# Substitutions in a minibinder against a bacterial DUF1854 protein

The target was a bacterial DUF1854 domain-containing protein.

Target sequence: MDVDSRGVSLDMLRFRDVPTFEVRFLEPSQIRLFRTPGSSQIRMTIEGERSVLRVHVVRCFPLSDPNHFLSLRDGMDQEIGILKSLHGLDAESRRIIEEELDRRYFVPVVQKVYSVREEYGTITWDVQTNRGRRVYQVRHLRDNVQEVTPTRLIITDMDGNRFEIPDTTKLDSRSMAIIARAL

Starting binder sequence: MSLKEKLIKILKDYRDNPEEINKAIESNPKLFKYIKDNGILILVTQDKVRIFYKGKAVDFDTMIEIAKKLQ

Co-folded model of the target and the binder:
């Protein structure tokens, strides 16, 4: 049995060296998020442990439970830990997370479809959204439509902009007819 | 198929496909609620699956055996 200089069995070191993919749940009271003046860069202090220079936030359940289990990741996209909820964060940290989630997951919601026209493989959507009227140009529609459910669609345009139809059956009959022909 | 049977099938069929587990659960709100109500948390992050039953980490085989005993 091989033993290292600390008296630890090398066989035990091999088990301990196998990657473990543990989840760290962050305590809201022990973290502080802030931005430096004049910068959009998000920083975080984990009280009594360390400071993280770049933080971004990813939802673990973007569809089913978008406000719980938020993965906080560093500038190398490595998970620092998971925040189970926003409850217990100080006001600034909560605001920063909510702003970052809105920025990352902002997707205009289609309220009405005025037209969907195909010209030379590009499909132009003229729609009313909760963020105003928008014109989206979508290439290769089948490749750029995500059916989240049979009635919930997320479409990505040529510029990477996304827009959502939360429930196709709740659109007005003209909008539904236009979409049915296009898809 | 019952929600229990759907959970067991997903765990058996997709144990090596983390994204398919997440997709199957995320697309079925009743299944997501069933999992949550039974104290089960299935986290798929960075192409890895971590399963917790009532706060304790469990592997796939253990979760399948637990699921067989659920209502």
């Amino acid at each position: 049995m091989d033993v290292d200089s600390r008296g630890v069995s090398l066989d035990m070191l091999r088990f301990r060296d196998v990657p473990t993919f543990e989840v760290r749940f962050l305590e809201p009271s022990q973290i502080r998020l802030f931005r430096t003046p004049g910068s959009s860069q998000i920083r975080m202090t984990i009280e009594g442990e360390r400071s993280v220079l770049r933080v971004h936030v990813v939802r673990c359940f973007p569809l089913s439970d978008p406000n719980h289990f938020l993965s906080l990741r560093d500038g190398m996209d490595q998970e620092i830990g998971i925040l189970k909820s926003l409850h217990g964060l100080d006001a600034e940290s909560r605001r920063i997370i909510e702003e970052e989630l809105d920025r990352r997951y902002f997707v205009p919601v289609v309220q009405k479809v005025y037209s969907v026209r195909e010209e030379y493989g590009t499909i132009t959507w003229d729609v009313q959204t909760n963020r105003g009227r928008r014109v989206y140009q979508v290439r290769h529609l089948r490749d750029n439509v995500q059916e989240v459910t049979p009635t919930r669609l997320i479409i990505t345009d040529m510029d990477g902009n996304r827009f959502e139809i939360p429930d196709t059956t709740k659109l007005d009959s003209r909008s539904m007819a236009i979409i049915a022909r296009a898809l | 198929m019952s929600l229990k049977e759907k959970l067991i099938k997903i765990l058996k069929d997709y144990r090596d496909n983390p994204e398919e587990i997440n997709k199957a659960i995320e697309s079925n709100p009743k299944l997501f609620k069933y999992i949550k109500d039974n104290g089960i948390l299935i986290l798929v992050t960075q192409d890895k699956v971590r399963i917790f039953y009532k706060g304790k980490a469990v592997d796939f085989d253990t979760m399948i055996e637990i699921a067989k005993k659920l209502q």

All structures and binding outcomes below were predicted by computation, and none was measured.

## Trial 1: K48→Y

Relative to the running best, still the starting design, K48→Y greatly weakened the predicted association with the target. K48, in the binder's second strand, had rested against target F21. With tyrosine there, the complex could not be modelled reliably. An aromatic ring might seem a natural partner for phenylalanine, but this site may have needed lysine's flexibility or charge.

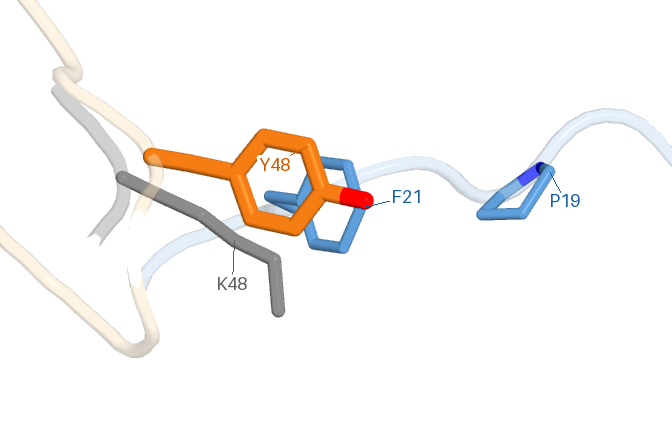
K48→Y laid onto the earlier pose near target P19 and F21, with the old side chain gray, the new one orange and target residues blue. Here and below, any dashes link polar atoms that lie close in one sampled model; the text follows the consensus of the predictions, so the two can differ.

## Trial 2: K69→F

Think of K69→F as a large downgrade to predicted binding. K69, in the binder's fourth helix, had no persistent contact with the target, yet the variant found no dependable binding position. The contacts did not explain this result.

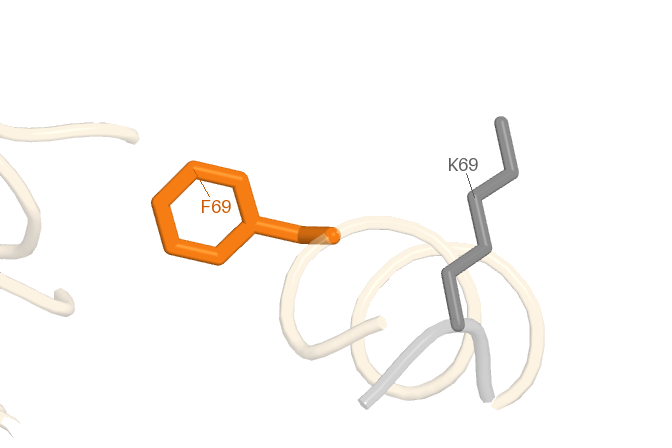
K69→F laid onto the earlier pose, with no target residue near enough to be drawn.

## Trial 3: L43→D

The substitution modelled here was L43→D, and it appeared to impair binding severely. From the binder's first strand, L43 had nestled among target V23, F25, C60, F61 and F69. The aspartate variant had no trustworthy placement, probably because burying a charge among nonpolar side chains costs it the water that stabilizes it.

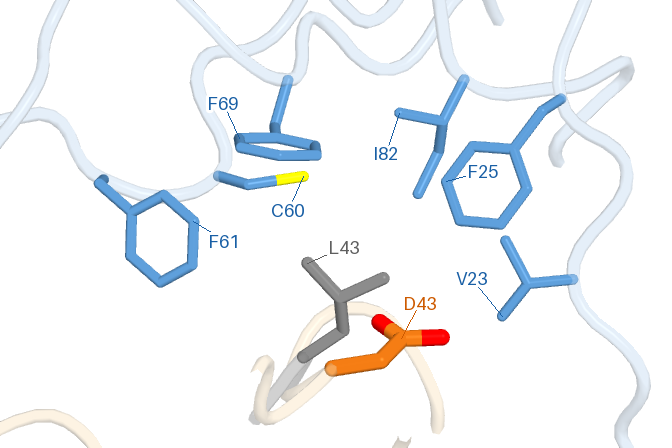
L43→D laid onto the earlier pose among target V23, F25, C60, F61, F69 and I82.

## Trial 4: I42→S

Compared with the running best, I42→S sharply weakened the predicted association. I42, in the binder's first strand, had only grazed target F61, but with serine the docking became uncertain. Isoleucine favors strands and packs well in protein cores, so its loss may have unsettled the strand carrying binder L41 and L43.

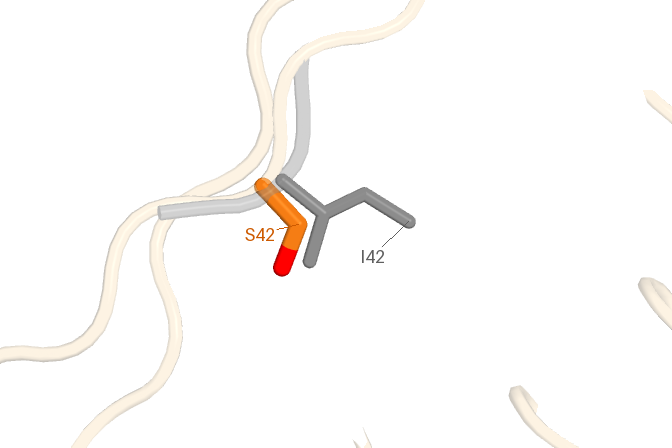
I42→S laid onto the earlier pose, with no target residue within drawing range.

## Trial 5: F32→L

F32→L amounted to a major downgrade in predicted binding. F32, in the binder's third helix, had lain against target F61, S64 and D65, whereas the leucine variant yielded no convincing complex. Leucine is also hydrophobic, so the site seemed to need the reach and flat face of an aromatic ring.

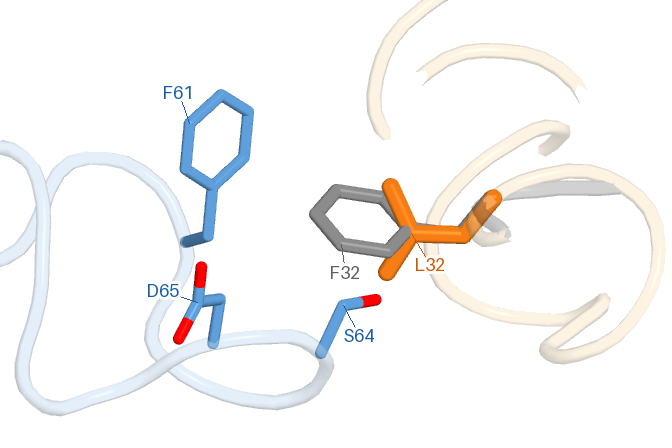
F32→L laid onto the earlier pose beside target F61, S64 and D65.

## Trial 6: R50→I

When R50→I was modelled, it appeared to impair binding greatly. R50, in the binder's second strand, had touched target F21, E22 and V23. With isoleucine, no reliable arrangement emerged. Although target F21 and V23 are nonpolar, this position may have been exposed enough to prefer a polar group.

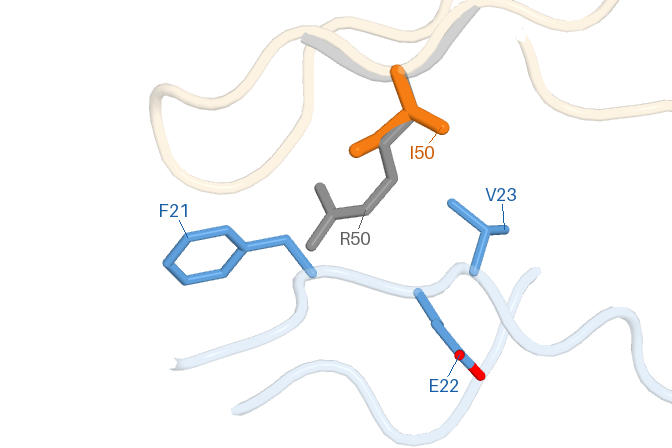
R50→I laid onto the earlier pose next to target F21, E22 and V23.

## Trial 7: L41→P

Against the running best, L41→P greatly weakened the predicted association. L41, in the binder's first strand, had leaned on target F61 and F69, and the proline variant could not be placed with confidence. Proline lacks a backbone NH and restricts backbone angles, so it probably distorted the strand as well as removing leucine's hydrophobic surface.

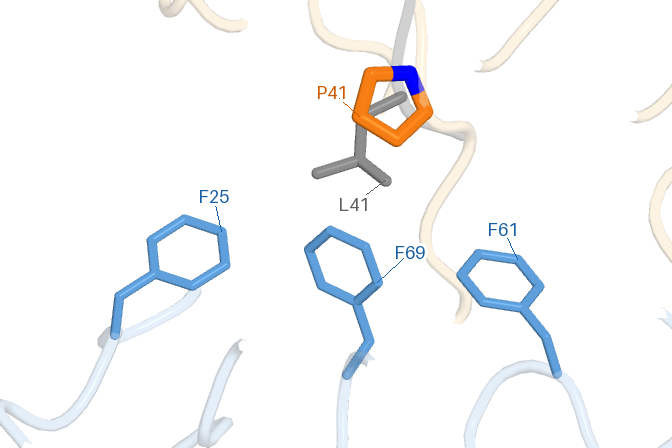
L41→P laid onto the earlier pose near target F25, F61 and F69.

## Trial 8: L43→V

Think of L43→V as a steep downgrade to predicted binding. Valine kept this binder position nonpolar, but it gave no dependable model of leucine's contacts with target V23, F25, C60, F61 and F69. Being a carbon shorter and branched nearer the backbone, it probably underfilled the patch. Together with the aspartate result, this suggested that both shape and hydrophobicity mattered.

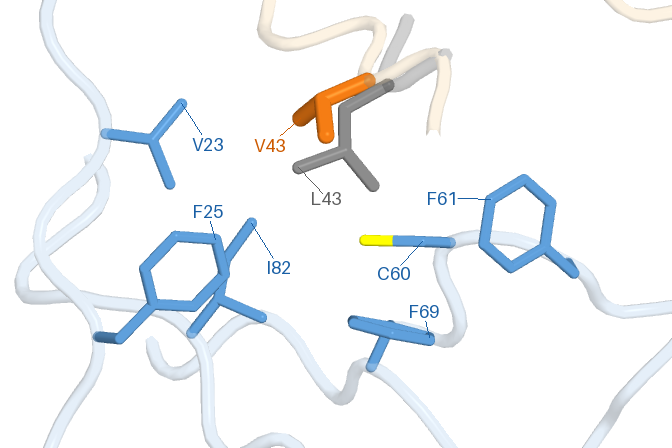
L43→V laid onto the earlier pose, surrounded by target V23, F25, C60, F61, F69 and I82.

## Trial 9: Q46→N

In the model, Q46→N appeared to leave binding essentially unaffected. Q46, in the loop between the binder's strands, had hydrogen-bonded to the backbone of target D77. The shorter asparagine only brushed target R73, D77 and E79, while binder L43 gained a contact with target I82. Either the hydrogen bond contributed little or the new contact offset its loss. The starting design remained the running best.

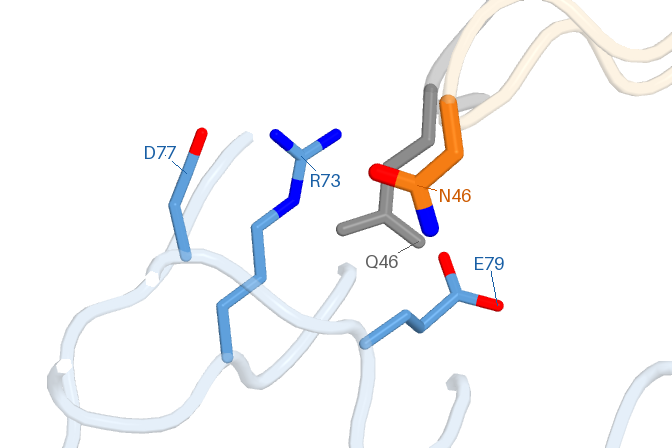
Q46→N near target R73, D77 and E79, with the old binder laid onto the new pose.

## Trial 10: F32→Y

Relative to the running best, F32→Y strengthened the predicted association. Binder Y32 kept the ring's contacts with target F61, S64 and D65 and added a hydrogen bond to that aspartate, and the binder shifted on the target. Tyrosine plausibly suited this boundary between nonpolar and polar surface because it retained the ring that leucine lacked and offered a hydroxyl as well. The substitution was carried forward.

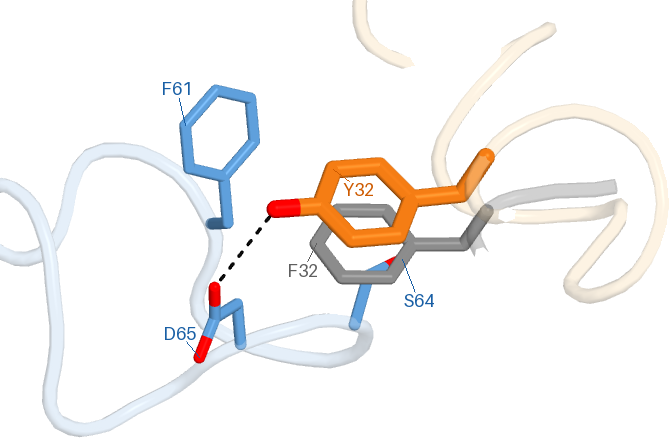
F32→Y alongside target F61, S64 and D65.

## Trial 11: R50→T

R50→T was best read as a neutral substitution for predicted binding. In the running best, which now carried Y32, binder R50 touched target V23, and threonine preserved that contact. Arginine's length and charge therefore seemed dispensable in this background, where a small, polar, strand-favoring residue served about as well. The running best kept R50.

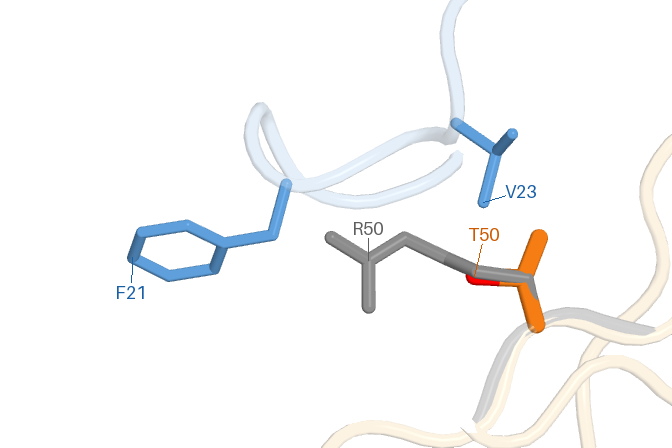
R50→T near target F21 and V23, with the old binder laid onto the new pose.

## Trial 12: R50→M

The next substitution modelled was R50→M, and it appeared to impair binding severely. Binder R50 had met target V23, but methionine left the binding position unresolved. Arginine and threonine both have polar groups, while isoleucine and methionine are hydrophobic. Polarity thus offered a tentative explanation, although isoleucine had been tried before Y32 was introduced.

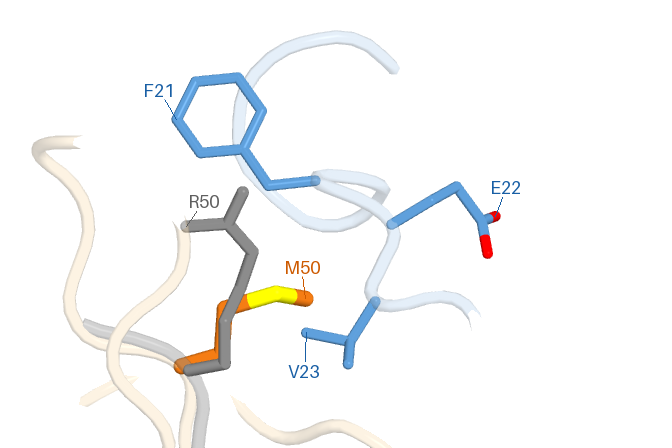
R50→M laid onto the earlier pose beside target F21, E22 and V23.

## Trial 13: F52→R

Compared with the running best, F52→R weakened the predicted association. F52, in the binder's second strand, had covered target V23 and F25, and arginine retained only the contact with F25. The binder moved, bringing its L43 against target V23, while its T45 formed a hydrogen bond and its R50 a salt bridge with target E79. These gains apparently did not make up for losing an aromatic ring over nonpolar surface.

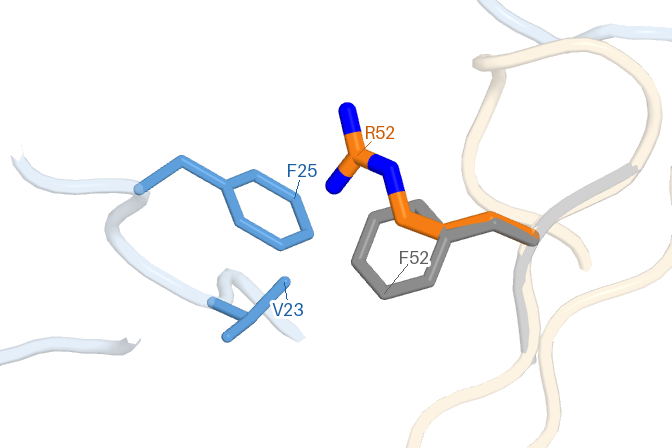
F52→R by target V23 and F25, with the old binder laid onto the new pose.

## Trial 14: K36→E

Think of K36→E as a large downgrade to predicted binding. K36, in the binder's third helix, had formed a salt bridge with target D65. With glutamate, no credible complex was obtained. The charge reversal probably replaced an attraction with repulsion between carboxylates.

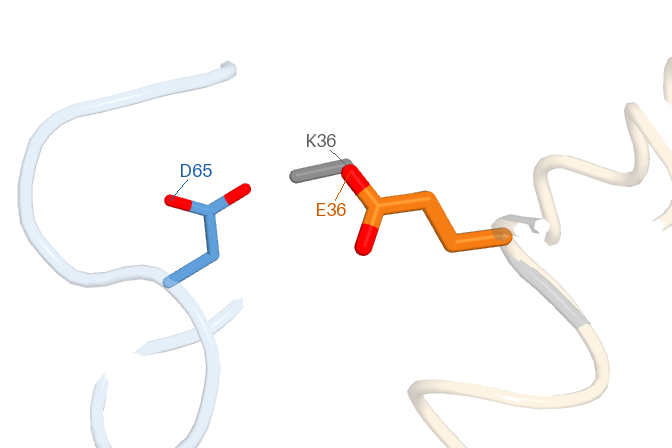
K36→E laid onto the earlier pose opposite target D65.

## Trial 15: E26→D

Modelling E26→D suggested that it enhanced binding. E26, in the binder's second helix, had touched target F61 and L63 and hydrogen-bonded to the backbone of target L63 and S64, as well as to the serine's side chain. Aspartate kept the contacts with F61 and L63 and the bonds to the target's backbone, added a contact with target P62, and bonded to S64 through its own backbone.

Elsewhere, binder N22 gained a hydrogen bond to the backbone of target C60, and binder T45 gained one to target E79. The shorter side chain may have let the helix sit closer to the target's loop while still presenting a carboxylate to its backbone NH groups. D26 joined Y32 in the running best.

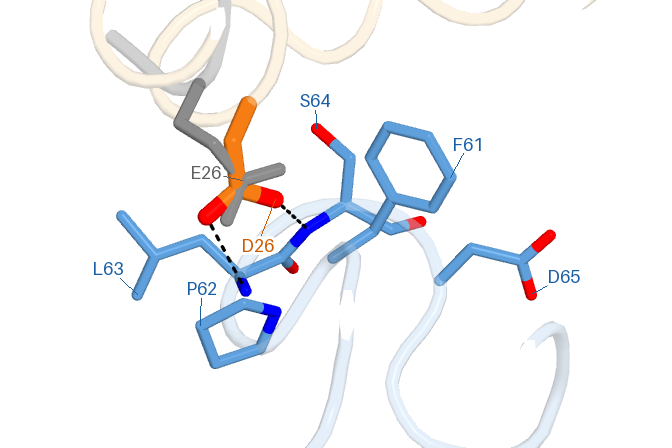
E26→D against target F61, P62, L63, S64 and D65.

## Trial 16: K69→F

Relative to this newer running best, K69→F greatly weakened the predicted association. Binder K69 had no lasting contact, whereas the phenylalanine reached target F15. The binder shifted, losing the hydrogen bonds from its T45 to target E79 and from its Q46 to the backbone of target D77. The new aromatic contact may have drawn it away from a better fit, though whether anything similar happened in trial 2 was unknown.

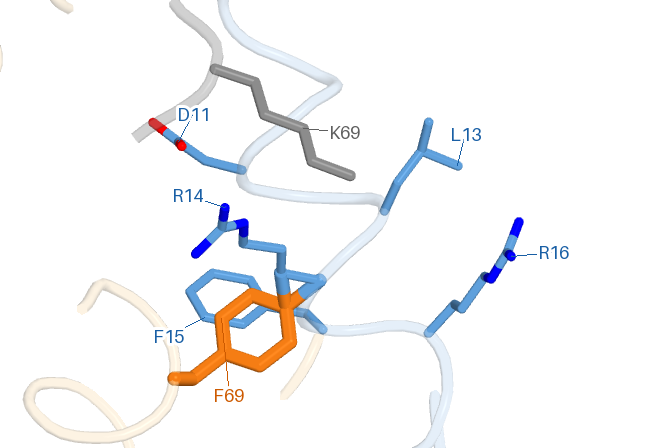
K69→F near target D11, L13, R14, F15 and R16, with the old binder laid onto the new pose.

## Trial 17: D59→S

D59→S came out as a neutral substitution for predicted binding. Neither aspartate nor serine at this binder loop position held a consistent contact with the target. Binder K48 gained a salt bridge with target E22, and binder A57 came against target F21, but these additions brought no clear benefit. The running best kept D59.

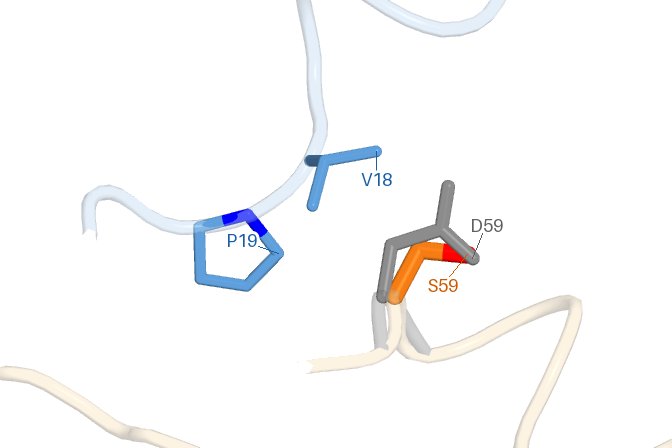
D59→S near target V18 and P19, with the old binder laid onto the new pose.

## The best design and what the target wants

The best design overall carried F32→Y and E26→D. Its interface was modelled with confidence, and its predicted binding was far better than that of the starting design.

Final binder sequence: MSLKEKLIKILKDYRDNPEEINKAIDSNPKLYKYIKDNGILILVTQDKVRIFYKGKAVDFDTMIEIAKKLQ

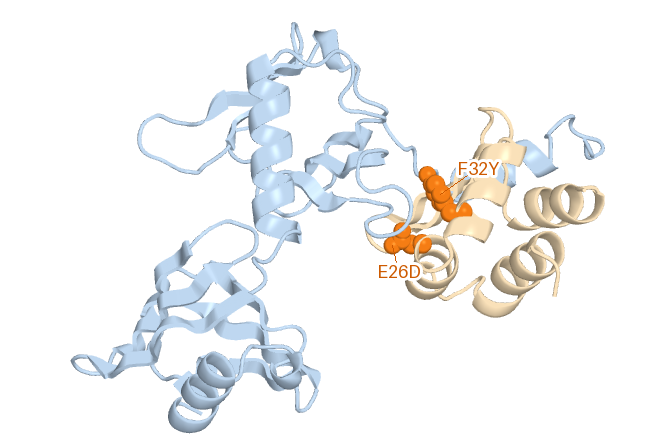
The whole final complex, with the target pale blue, the binder pale orange and the side chains that differ from the start as orange spheres.

The predictions favored well-fitted hydrophobic side chains on the binder's strands, covering target V23, F25, C60, F61 and F69. That meant leucine at binder positions 41 and 43 and phenylalanine at 52, with isoleucine at 42 probably supporting them.

At the target loop from C60 to D65, the predictions favored a short carboxylate at binder position 26 to bond with the backbone, an aromatic ring with a hydroxyl at 32, and a positive charge at 36 facing target D65. Around the edges, binder N22, T45 and Q46 supplied hydrogen bonds, though position 46 tolerated asparagine. Lysine was preferred to tyrosine at binder position 48, and position 50 accepted arginine or threonine.

The changes to avoid in the binder, according to the predictions, were a shorter or charged residue at 43, proline at 41, serine at 42, loss of the ring at 32 or 52, an acid at 36, hydrophobic replacements at 50, and phenylalanine at 69. Added contacts alone did not ensure better predicted binding. The favored substitutions were small changes that kept a residue's existing chemistry and refined its fit to the target's loop.